# Mutating a minibinder against ribonuclease VapC

A proline set in a helix and ringed by the binder's aromatic side chains marks this site on ribonuclease VapC from Actinomycetota. The binder is a helical minibinder of 66 residues. All structures and outcomes here are computed predictions about the interface, not measurements.

Target sequence: MIVVGASVLVPALVDDGGSGALARERLLASDVHVPALADVEVLSAVRRAVLAGRLPAQRGAEALEDWSELTVERYPHLPLLPRAWQLRESVSAYDAQYVALAELLGVPLVTADARLSRAPGLRCAVDLLS

Starting binder: PQTPEELIAELKAKYGPSDDVYLAGYLMYLEAMDRAPEEQKDAAFDLWWEAFADLVARYRAWKASQ

The two are predicted to dock like this:
């Protein structure tokens, strides 16, 4: 059981190279848990890649379909807000939802963002994928 | 020994009708903060967070056994 950040989810869906392969392998190895906002973060990253010409629109649509077909447990944000607020000086509000969820579940947070892996005050293990 | 079903029923009786363990955990937060004097709020937070994590773990174990 792991909580997975968007920095891992997006390459798993759209990257045909080594980063994508590592991300997919990690997702298949464990039950995946995310705050509900992960849906929006995946959508935003895919949209940005398509509009920037880095990803064909058809590939973007397929990535979102693949995302919808993955078995992922989604969590509401409101119960995580008190802890996310305590983290306000260490991480972004978006990252704080993932961190607070990992802390609540007592599981690692898997991320490809090295800055998050070094953020102070976290009460969960951070597994830096790379 | 209290089962997760009994605990959820107790929380519903205390906090109103809800099947959502995560919402119940948030309502426990509101009560803990309302009850605690200002100088005790940090300690009350830590106790609440541990209780919430335990509630979620017990609920998830119970759900998996069904």

That proline is target Pro82. Mutations are always in the binder, and each trial is compared with the working design, meaning the best design so far.

## Trial 1

Problem: Would Tyr26Phe/Phe52Tyr strengthen how the binder grips the target?

Solution: No, it weakens the predicted grip. In the binder's second helix, position 26 still lies against target Leu78, Pro79 and Pro82. In the third, position 52 still meets target Pro79 and Leu104. One ring loses a hydroxyl and the other gains one, but the unchanged contacts do not explain the decline. The starting design stays.

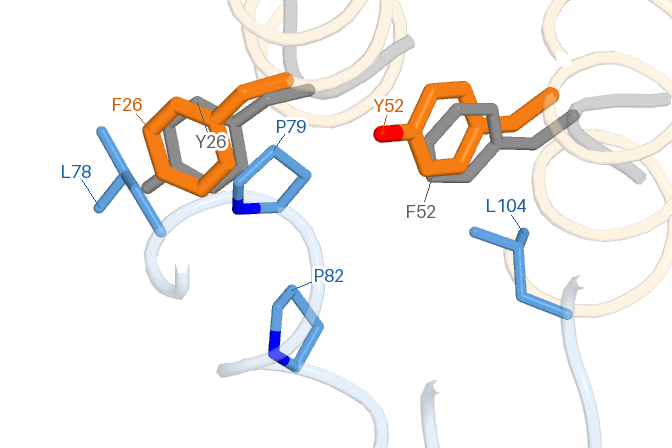
Tyr26Phe/Phe52Tyr, with old side chains in gray, new ones in orange and target Leu78, Pro79, Pro82 and Leu104 in blue. Each close-up shows one of several predicted models, with close polar atoms joined by dashes; the text counts only contacts that most of the models share.

## Trial 2

Problem: Is Asp34Glu/Ala53Gly a better binder, a worse binder, or equivalent?

Solution: A better binder, by prediction. Position 34 has no lasting target contact in either form, and position 53 only grazes target Leu104 before and after. Binder Trp49, a helical turn from 53, gains a hydrogen bond to target Glu103. That bond may account for the gain, though neither mutation can be credited alone. Both enter the working design.

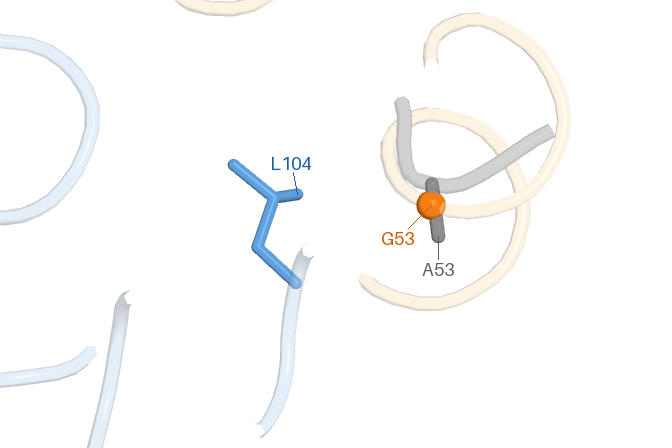
Ala53Gly beside target Leu104.

## Trial 3

Problem: Would Asp20Tyr/Val56Leu hurt how this binder sticks to the target?

Solution: Yes, it is predicted to hurt badly. Loop position 20 gives up its faint contact with target Pro76. Leu56 reaches target Leu105 as well as the Leu104 that valine covers, while binder Tyr22 loses touch with Leu104. The longer leucine may crowd this hydrophobic patch, although the loop mutation could also be responsible. Neither is kept.

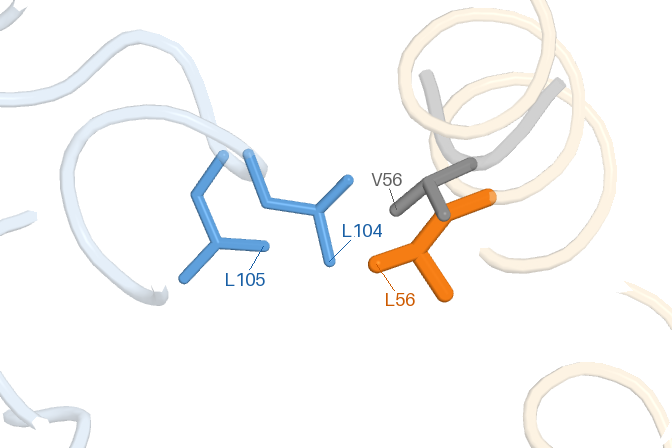
Val56Leu with target Leu104 and Leu105.

## Trial 4

Problem: Does Tyr29Ile/Val56Ile turn this into a better or a worse binder?

Solution: A far worse one in the prediction. In the working design, Tyr29 rests on target Pro82 and Val56 on target Leu104. The variant cannot be placed reliably, so its contacts are unknown. Aromatic rings stack well against proline, and losing one is a plausible cost, as is the added bulk at 56.

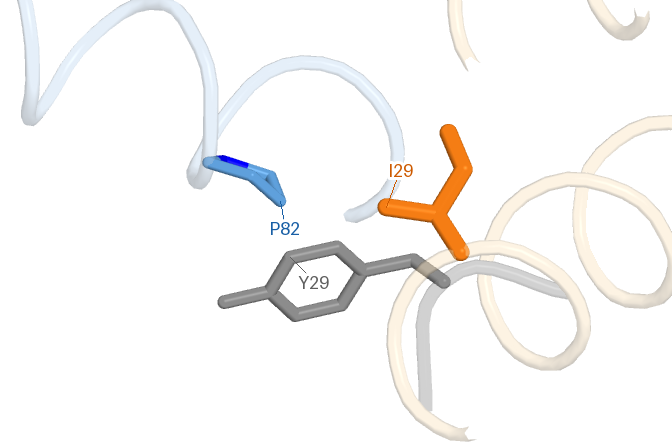
Tyr29Ile next to target Pro82.

## Trial 5

Problem: What is the binding outcome of Tyr22Phe/Tyr26Val?

Solution: A large predicted reduction. From the binder's second helix, Tyr22 covers target Tyr75, Pro76, Pro79 and Leu104, while Tyr26 covers target Leu78, Pro79 and Pro82. No dependable arrangement emerges for the variant. Valine is probably too short to replace a ring, and the lost hydroxyl at 22 may also matter.

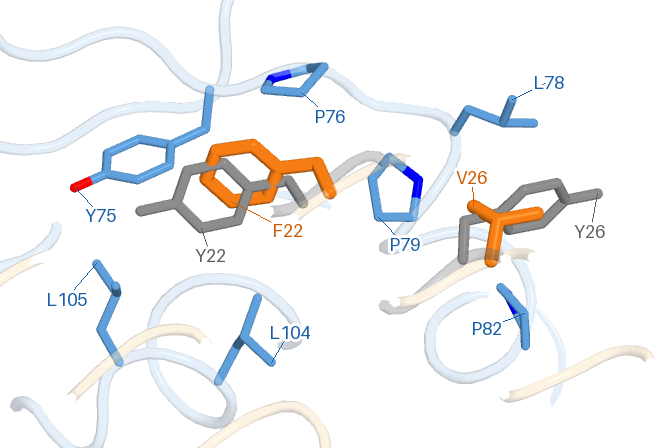
Tyr22Phe/Tyr26Val along target Tyr75, Pro76, Leu78, Pro79 and Pro82.

## Trial 6

Problem: If the Phe45Leu/Phe52Trp variant were made, would it lose grip on the target?

Solution: Yes, its grip is expected to loosen sharply. In the third helix, binder Phe45 lies against target Pro82, Arg83 and Gln86, and binder Phe52 against target Pro79 and Leu104. The variant's position is uncertain. Leucine may underfill the first site, or tryptophan overfill the second.

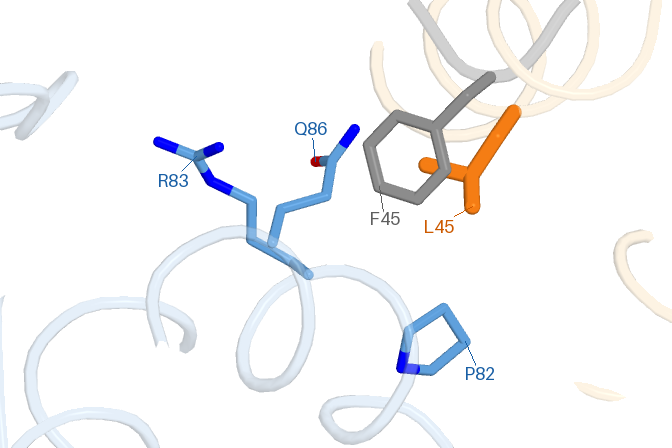
Phe45Leu facing target Pro82, Arg83 and Gln86.

## Trial 7

Problem: Would Glu38Ile/Gly53Lys strengthen the binder's grip?

Solution: No, predicted binding stays roughly where it was. Position 38 makes no persistent target contact either way. Lys53 settles against target Glu103 and Leu104, where glycine only skims the leucine. A long side chain evidently fits here, but the added contact brings the pair no net benefit. The working design keeps Glu38 and Gly53.

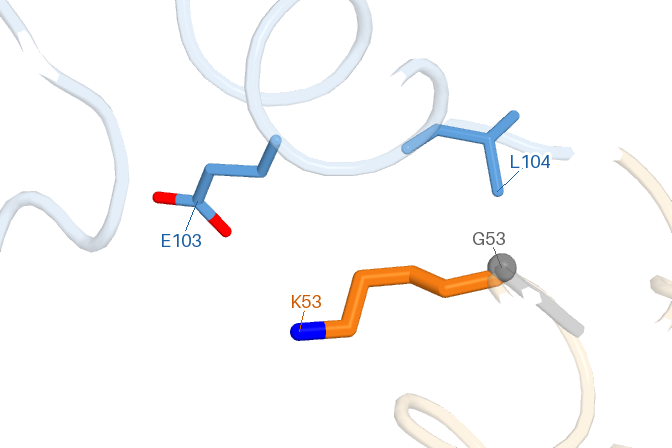
Gly53Lys alongside target Glu103 and Leu104.

## Trial 8

Problem: How does Tyr22Phe/Phe45Tyr compare: better, worse, or equivalent?

Solution: Much worse, as modelled. A hydroxyl leaves the ring that meets target Tyr75 and Pro76, and another appears on the ring that meets target Pro82, Arg83 and Gln86. There is no trustworthy complex to inspect, but the result suggests that at least one site is sensitive to the tip of its ring.

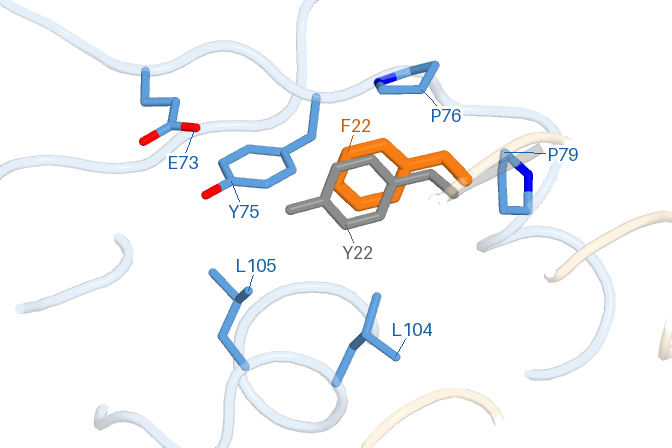
Tyr22Phe near target Glu73, Tyr75, Pro76 and Pro79.

## Trial 9

Problem: Would Glu34Arg/Gly53Ala hurt how the binder sticks?

Solution: Yes, it is predicted to hurt. Position 34 reverses its charge without engaging the target, and Ala53, like glycine, just brushes target Leu104. The hydrogen bond from binder Trp49 to target Glu103 disappears, mirroring trial 2. Alanine may disfavor that bond, but size alone cannot be the reason, since lysine is tolerated. Position 34 also changes in both trials 2 and 9.

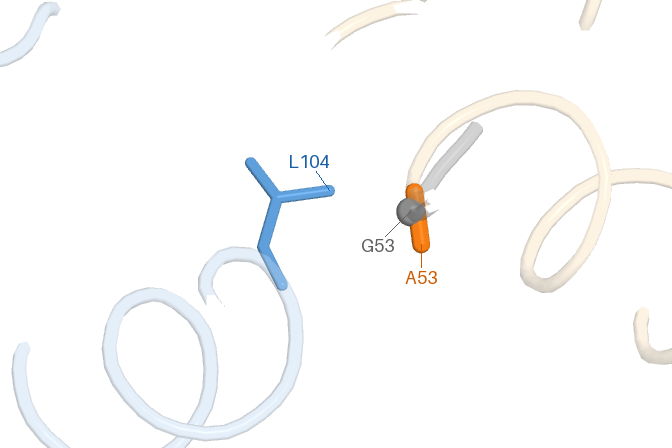
Gly53Ala beside target Leu104.

## Trial 10

Problem: Does Lys12Arg/Tyr22Phe make the binder better or worse?

Solution: Far worse, by computation. Position 12, in the first helix, holds no target contact before or after. Phe22 retains the tyrosine's contacts with target Tyr75, Pro76, Pro79 and Leu104, so these do not explain the loss. Every variant carrying Tyr22Phe fares badly, which points to the hydroxyl, although that mutation is never tested alone.

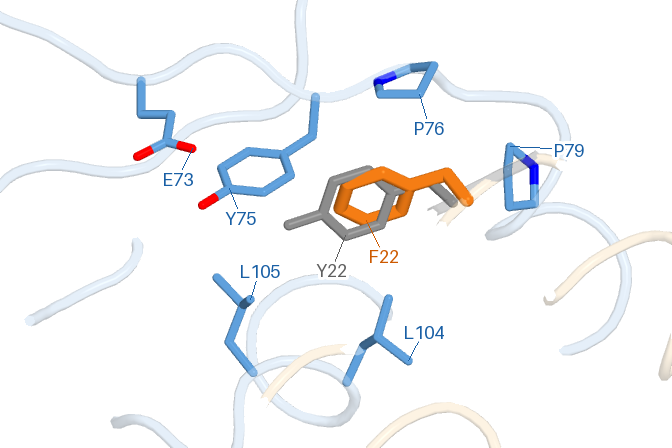
Tyr22Phe among target Tyr75, Pro76, Pro79 and Leu104.

## Trial 11

Problem: What does Trp49Lys/Arg60Asn do to binding?

Solution: It brings a steep predicted reduction. Binder Trp49 nestles among target Arg83, Ala100, Glu103 and Leu104 and hydrogen-bonds to Glu103. Binder Arg60 forms a salt bridge with target Glu73 and a hydrogen bond with target Tyr75. The variant finds no convincing placement. Lysine lacks the broad indole surface and asparagine is short and neutral, so both sets of interactions probably suffer.

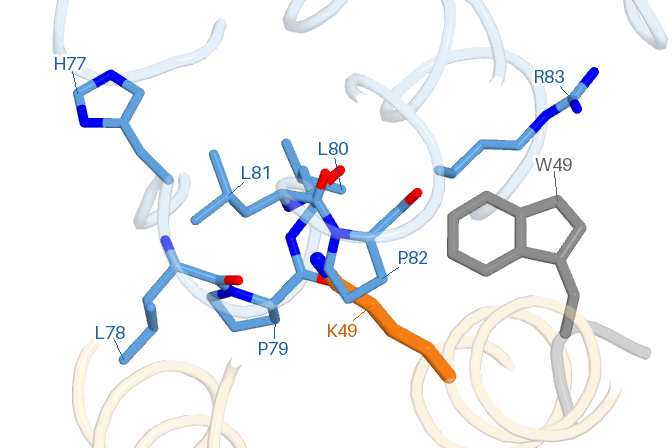
Trp49Lys, with the variant laid onto the earlier design's pose, near target His77 through Arg83.

## Trial 12

Problem: Would a Tyr22Trp/Tyr26Phe variant lose grip on the target?

Solution: Yes, its modelled grip loosens greatly. Trp22 keeps target Tyr75, Pro76 and Pro79 but loses Leu104, and Phe26 keeps target Leu78 and Pro79 but loses Pro82. Binder Trp49 also loses its bond to target Glu103, and a new contact between binder Arg60 and target Met1 does not compensate. The larger ring at 22 may shift how the binder sits.

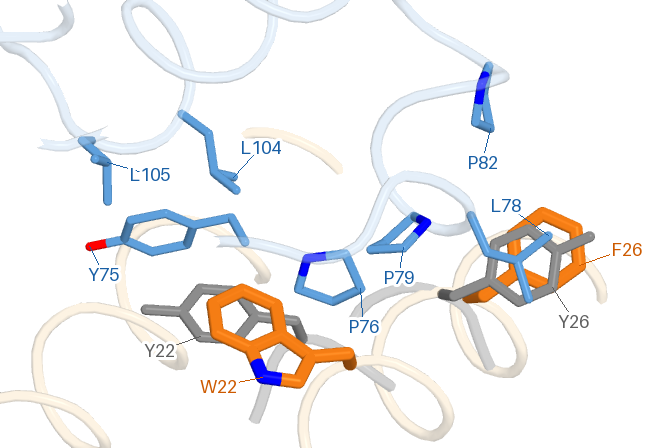
Tyr22Trp/Tyr26Phe with target Tyr75, Pro76, Leu78, Pro79, Pro82 and Leu104.

## Trial 13

Problem: Would Phe45Glu/Phe52Leu strengthen the hold on the target?

Solution: No, the predicted hold is much weaker. Glu45 trades the ring's packing against target Pro82, Arg83 and Gln86 for a hydrogen bond to Gln86. Leu52 keeps target Leu104 but loses Pro79. Binder Arg60 gains packing against target Met1 and Tyr75, yet binder Tyr22 leaves target Leu104, binder Asp46 loses its salt bridge to target Arg123, and binder Trp49 loses its hydrogen bond. Removing both rings seems to unsettle the wider interface.

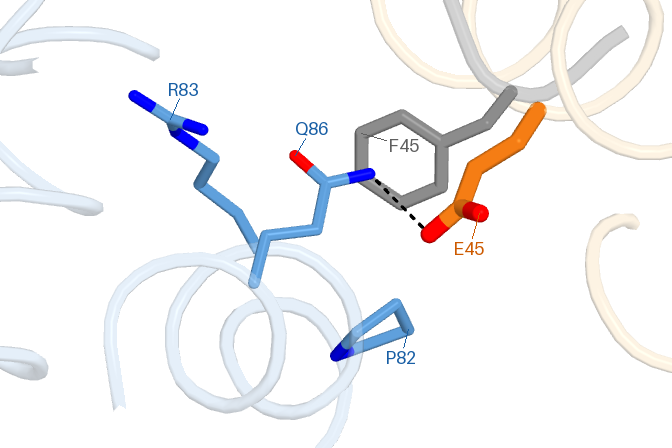
Phe45Glu opposite target Pro82, Arg83 and Gln86.

## Trial 14

Problem: Is Tyr26Trp/Phe45Ile better, worse, or equivalent?

Solution: It is a worse binder in the prediction. Trp26 preserves the contacts with target Leu78, Pro79 and Pro82, but Ile45 loses target Arg83 and scarcely reaches Pro82 and Gln86. Binder Asp46 gains a hydrogen bond to target Gln86, and binder Arg60 reaches target Met1. The thinner packing at 45 probably outweighs these additions.

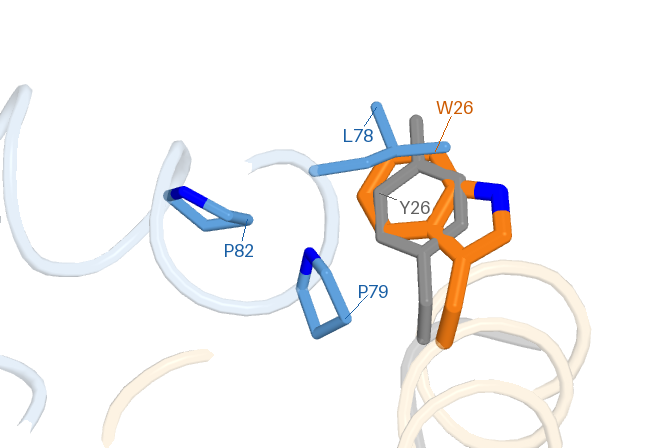
Tyr26Trp over target Leu78, Pro79 and Pro82.

## Trial 15

Problem: Would Phe45Tyr/Trp48Met hurt the binder's attachment?

Solution: Yes, it is expected to hurt severely. Binder Phe45 and Trp48 both press against target Pro82, and the variant has no well-defined bound position. A hydroxyl at 45 may be hard to accommodate, in line with trial 8, and flexible methionine offers the proline no flat face.

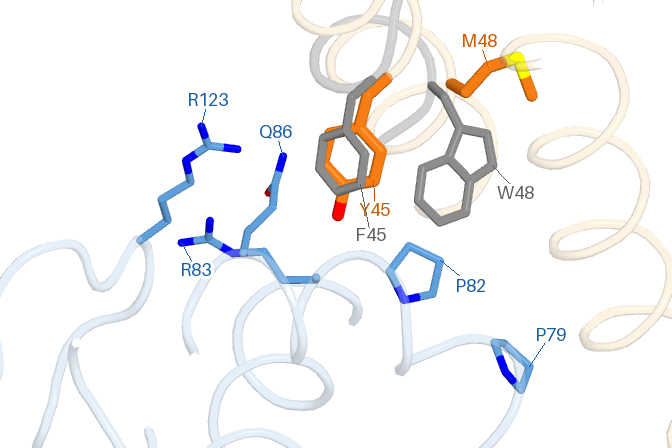
Phe45Tyr/Trp48Met around target Pro79, Pro82, Arg83 and Gln86.

## Trial 16

Problem: Does Tyr22Leu/Tyr29Phe yield a better or a worse binder?

Solution: A much worse predicted binder. Position 22 loses the ring that meets target Tyr75 and Pro76, while position 29, at target Pro82, loses only its hydroxyl. The new contacts cannot be read with confidence. The other substitutions at 22 make leucine the likelier cause, without clearing Phe29.

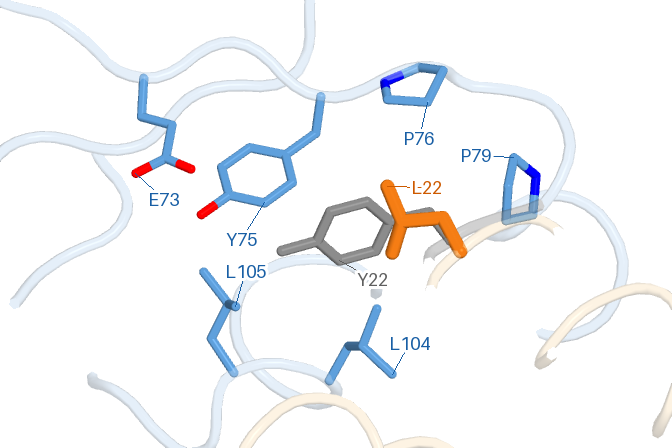
Tyr22Leu near target Tyr75, Pro76, Pro79 and Leu104.

## Trial 17

Problem: What is the outcome of Tyr29Lys/Trp48Tyr for binding?

Solution: A major computed reduction. Both original rings lean on target Pro82. One becomes a charged chain and the other a smaller ring, and the binder's placement becomes unreliable. As in trials 4 and 15, thinning the aromatic cover of this proline is a likely cost.

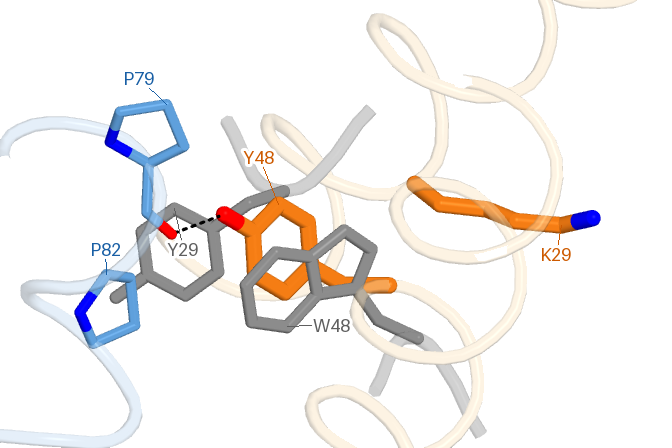
Tyr29Lys/Trp48Tyr beside target Pro79 and Pro82.

## Trial 18

Problem: If Phe45Trp/Trp49Arg were made, would the binder lose grip?

Solution: Yes, its predicted grip loosens drastically, and no credible complex shows the new contacts. Tryptophan may be too large for the place Phe45 occupies by target Pro82 and Gln86. Arg49 removes the indole from target Ala100 and Leu104 and could bring a positive charge close to target Arg83.

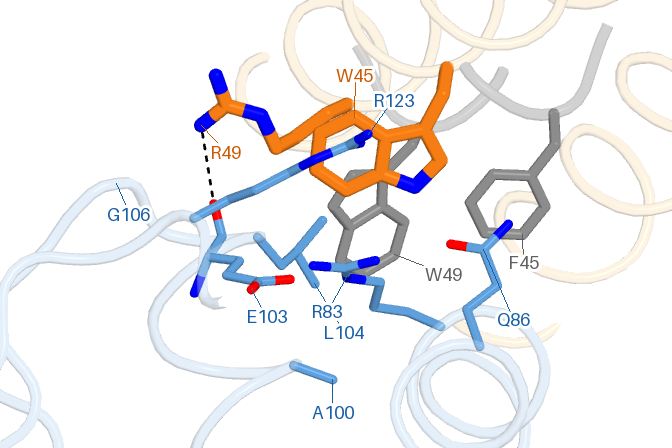
Phe45Trp/Trp49Arg with target Arg83, Gln86, Ala100, Glu103 and Leu104.

## Trial 19

Problem: Would Leu23Glu/Leu30Lys strengthen how the binder grips the target?

Solution: Yes, it greatly strengthens predicted binding. In the second helix, Leu23 only grazes target Pro79, while Glu23 has no stable target contact, nor does either residue at 30. Binder Tyr22 even loses its contact with target Leu104, so the contacts do not explain the gain. Charged side chains may suit these positions better if they face solvent. Both mutations are carried forward.

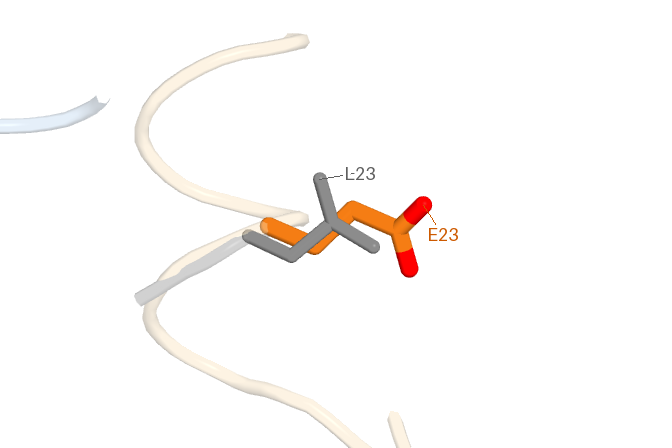
Leu23Glu, with no target residue close enough to be drawn.

## What the target wants

The best design overall is Leu23Glu/Leu30Lys/Asp34Glu/Ala53Gly. It is predicted to bind far better than the start, with a confidently modelled interface.

Final binder: PQTPEELIAELKAKYGPSDDVYEAGYLMYKEAMERAPEEQKDAAFDLWWEAFGDLVARYRAWKASQ

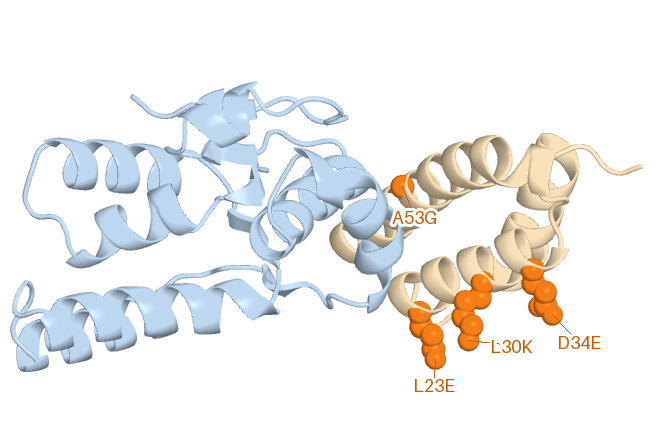
The whole final complex, with the target in pale blue, the binder in pale orange and side chains that differ from the start as orange spheres.

The predictions favor an aromatic binder face over the target's prolines and leucines. Binder Tyr26, Tyr29, Phe45 and Trp48 surround target Pro82. Binder Tyr22, apparently best with its hydroxyl, covers target Tyr75 and Pro76. Binder Phe52 spans target Pro79 and Leu104, with the compact Val56 also against that leucine. Binder Trp49 supplies both a broad ring and a hydrogen bond to target Glu103. Complementary charges complete the interface, pairing binder Asp46 with target Arg123 and binder Arg60 with target Glu73.

The predictions disfavor replacing these rings with aliphatic or charged side chains, and even swaps between aromatics or extra bulk at 56 appear only in poorer variants. Because the mutations come in pairs, individual blame remains an inference. The predicted gains come from leaving the main contact residues intact and adjusting their surroundings, with glutamate at 34 together with glycine at 53, and charged residues in place of the leucines at 23 and 30.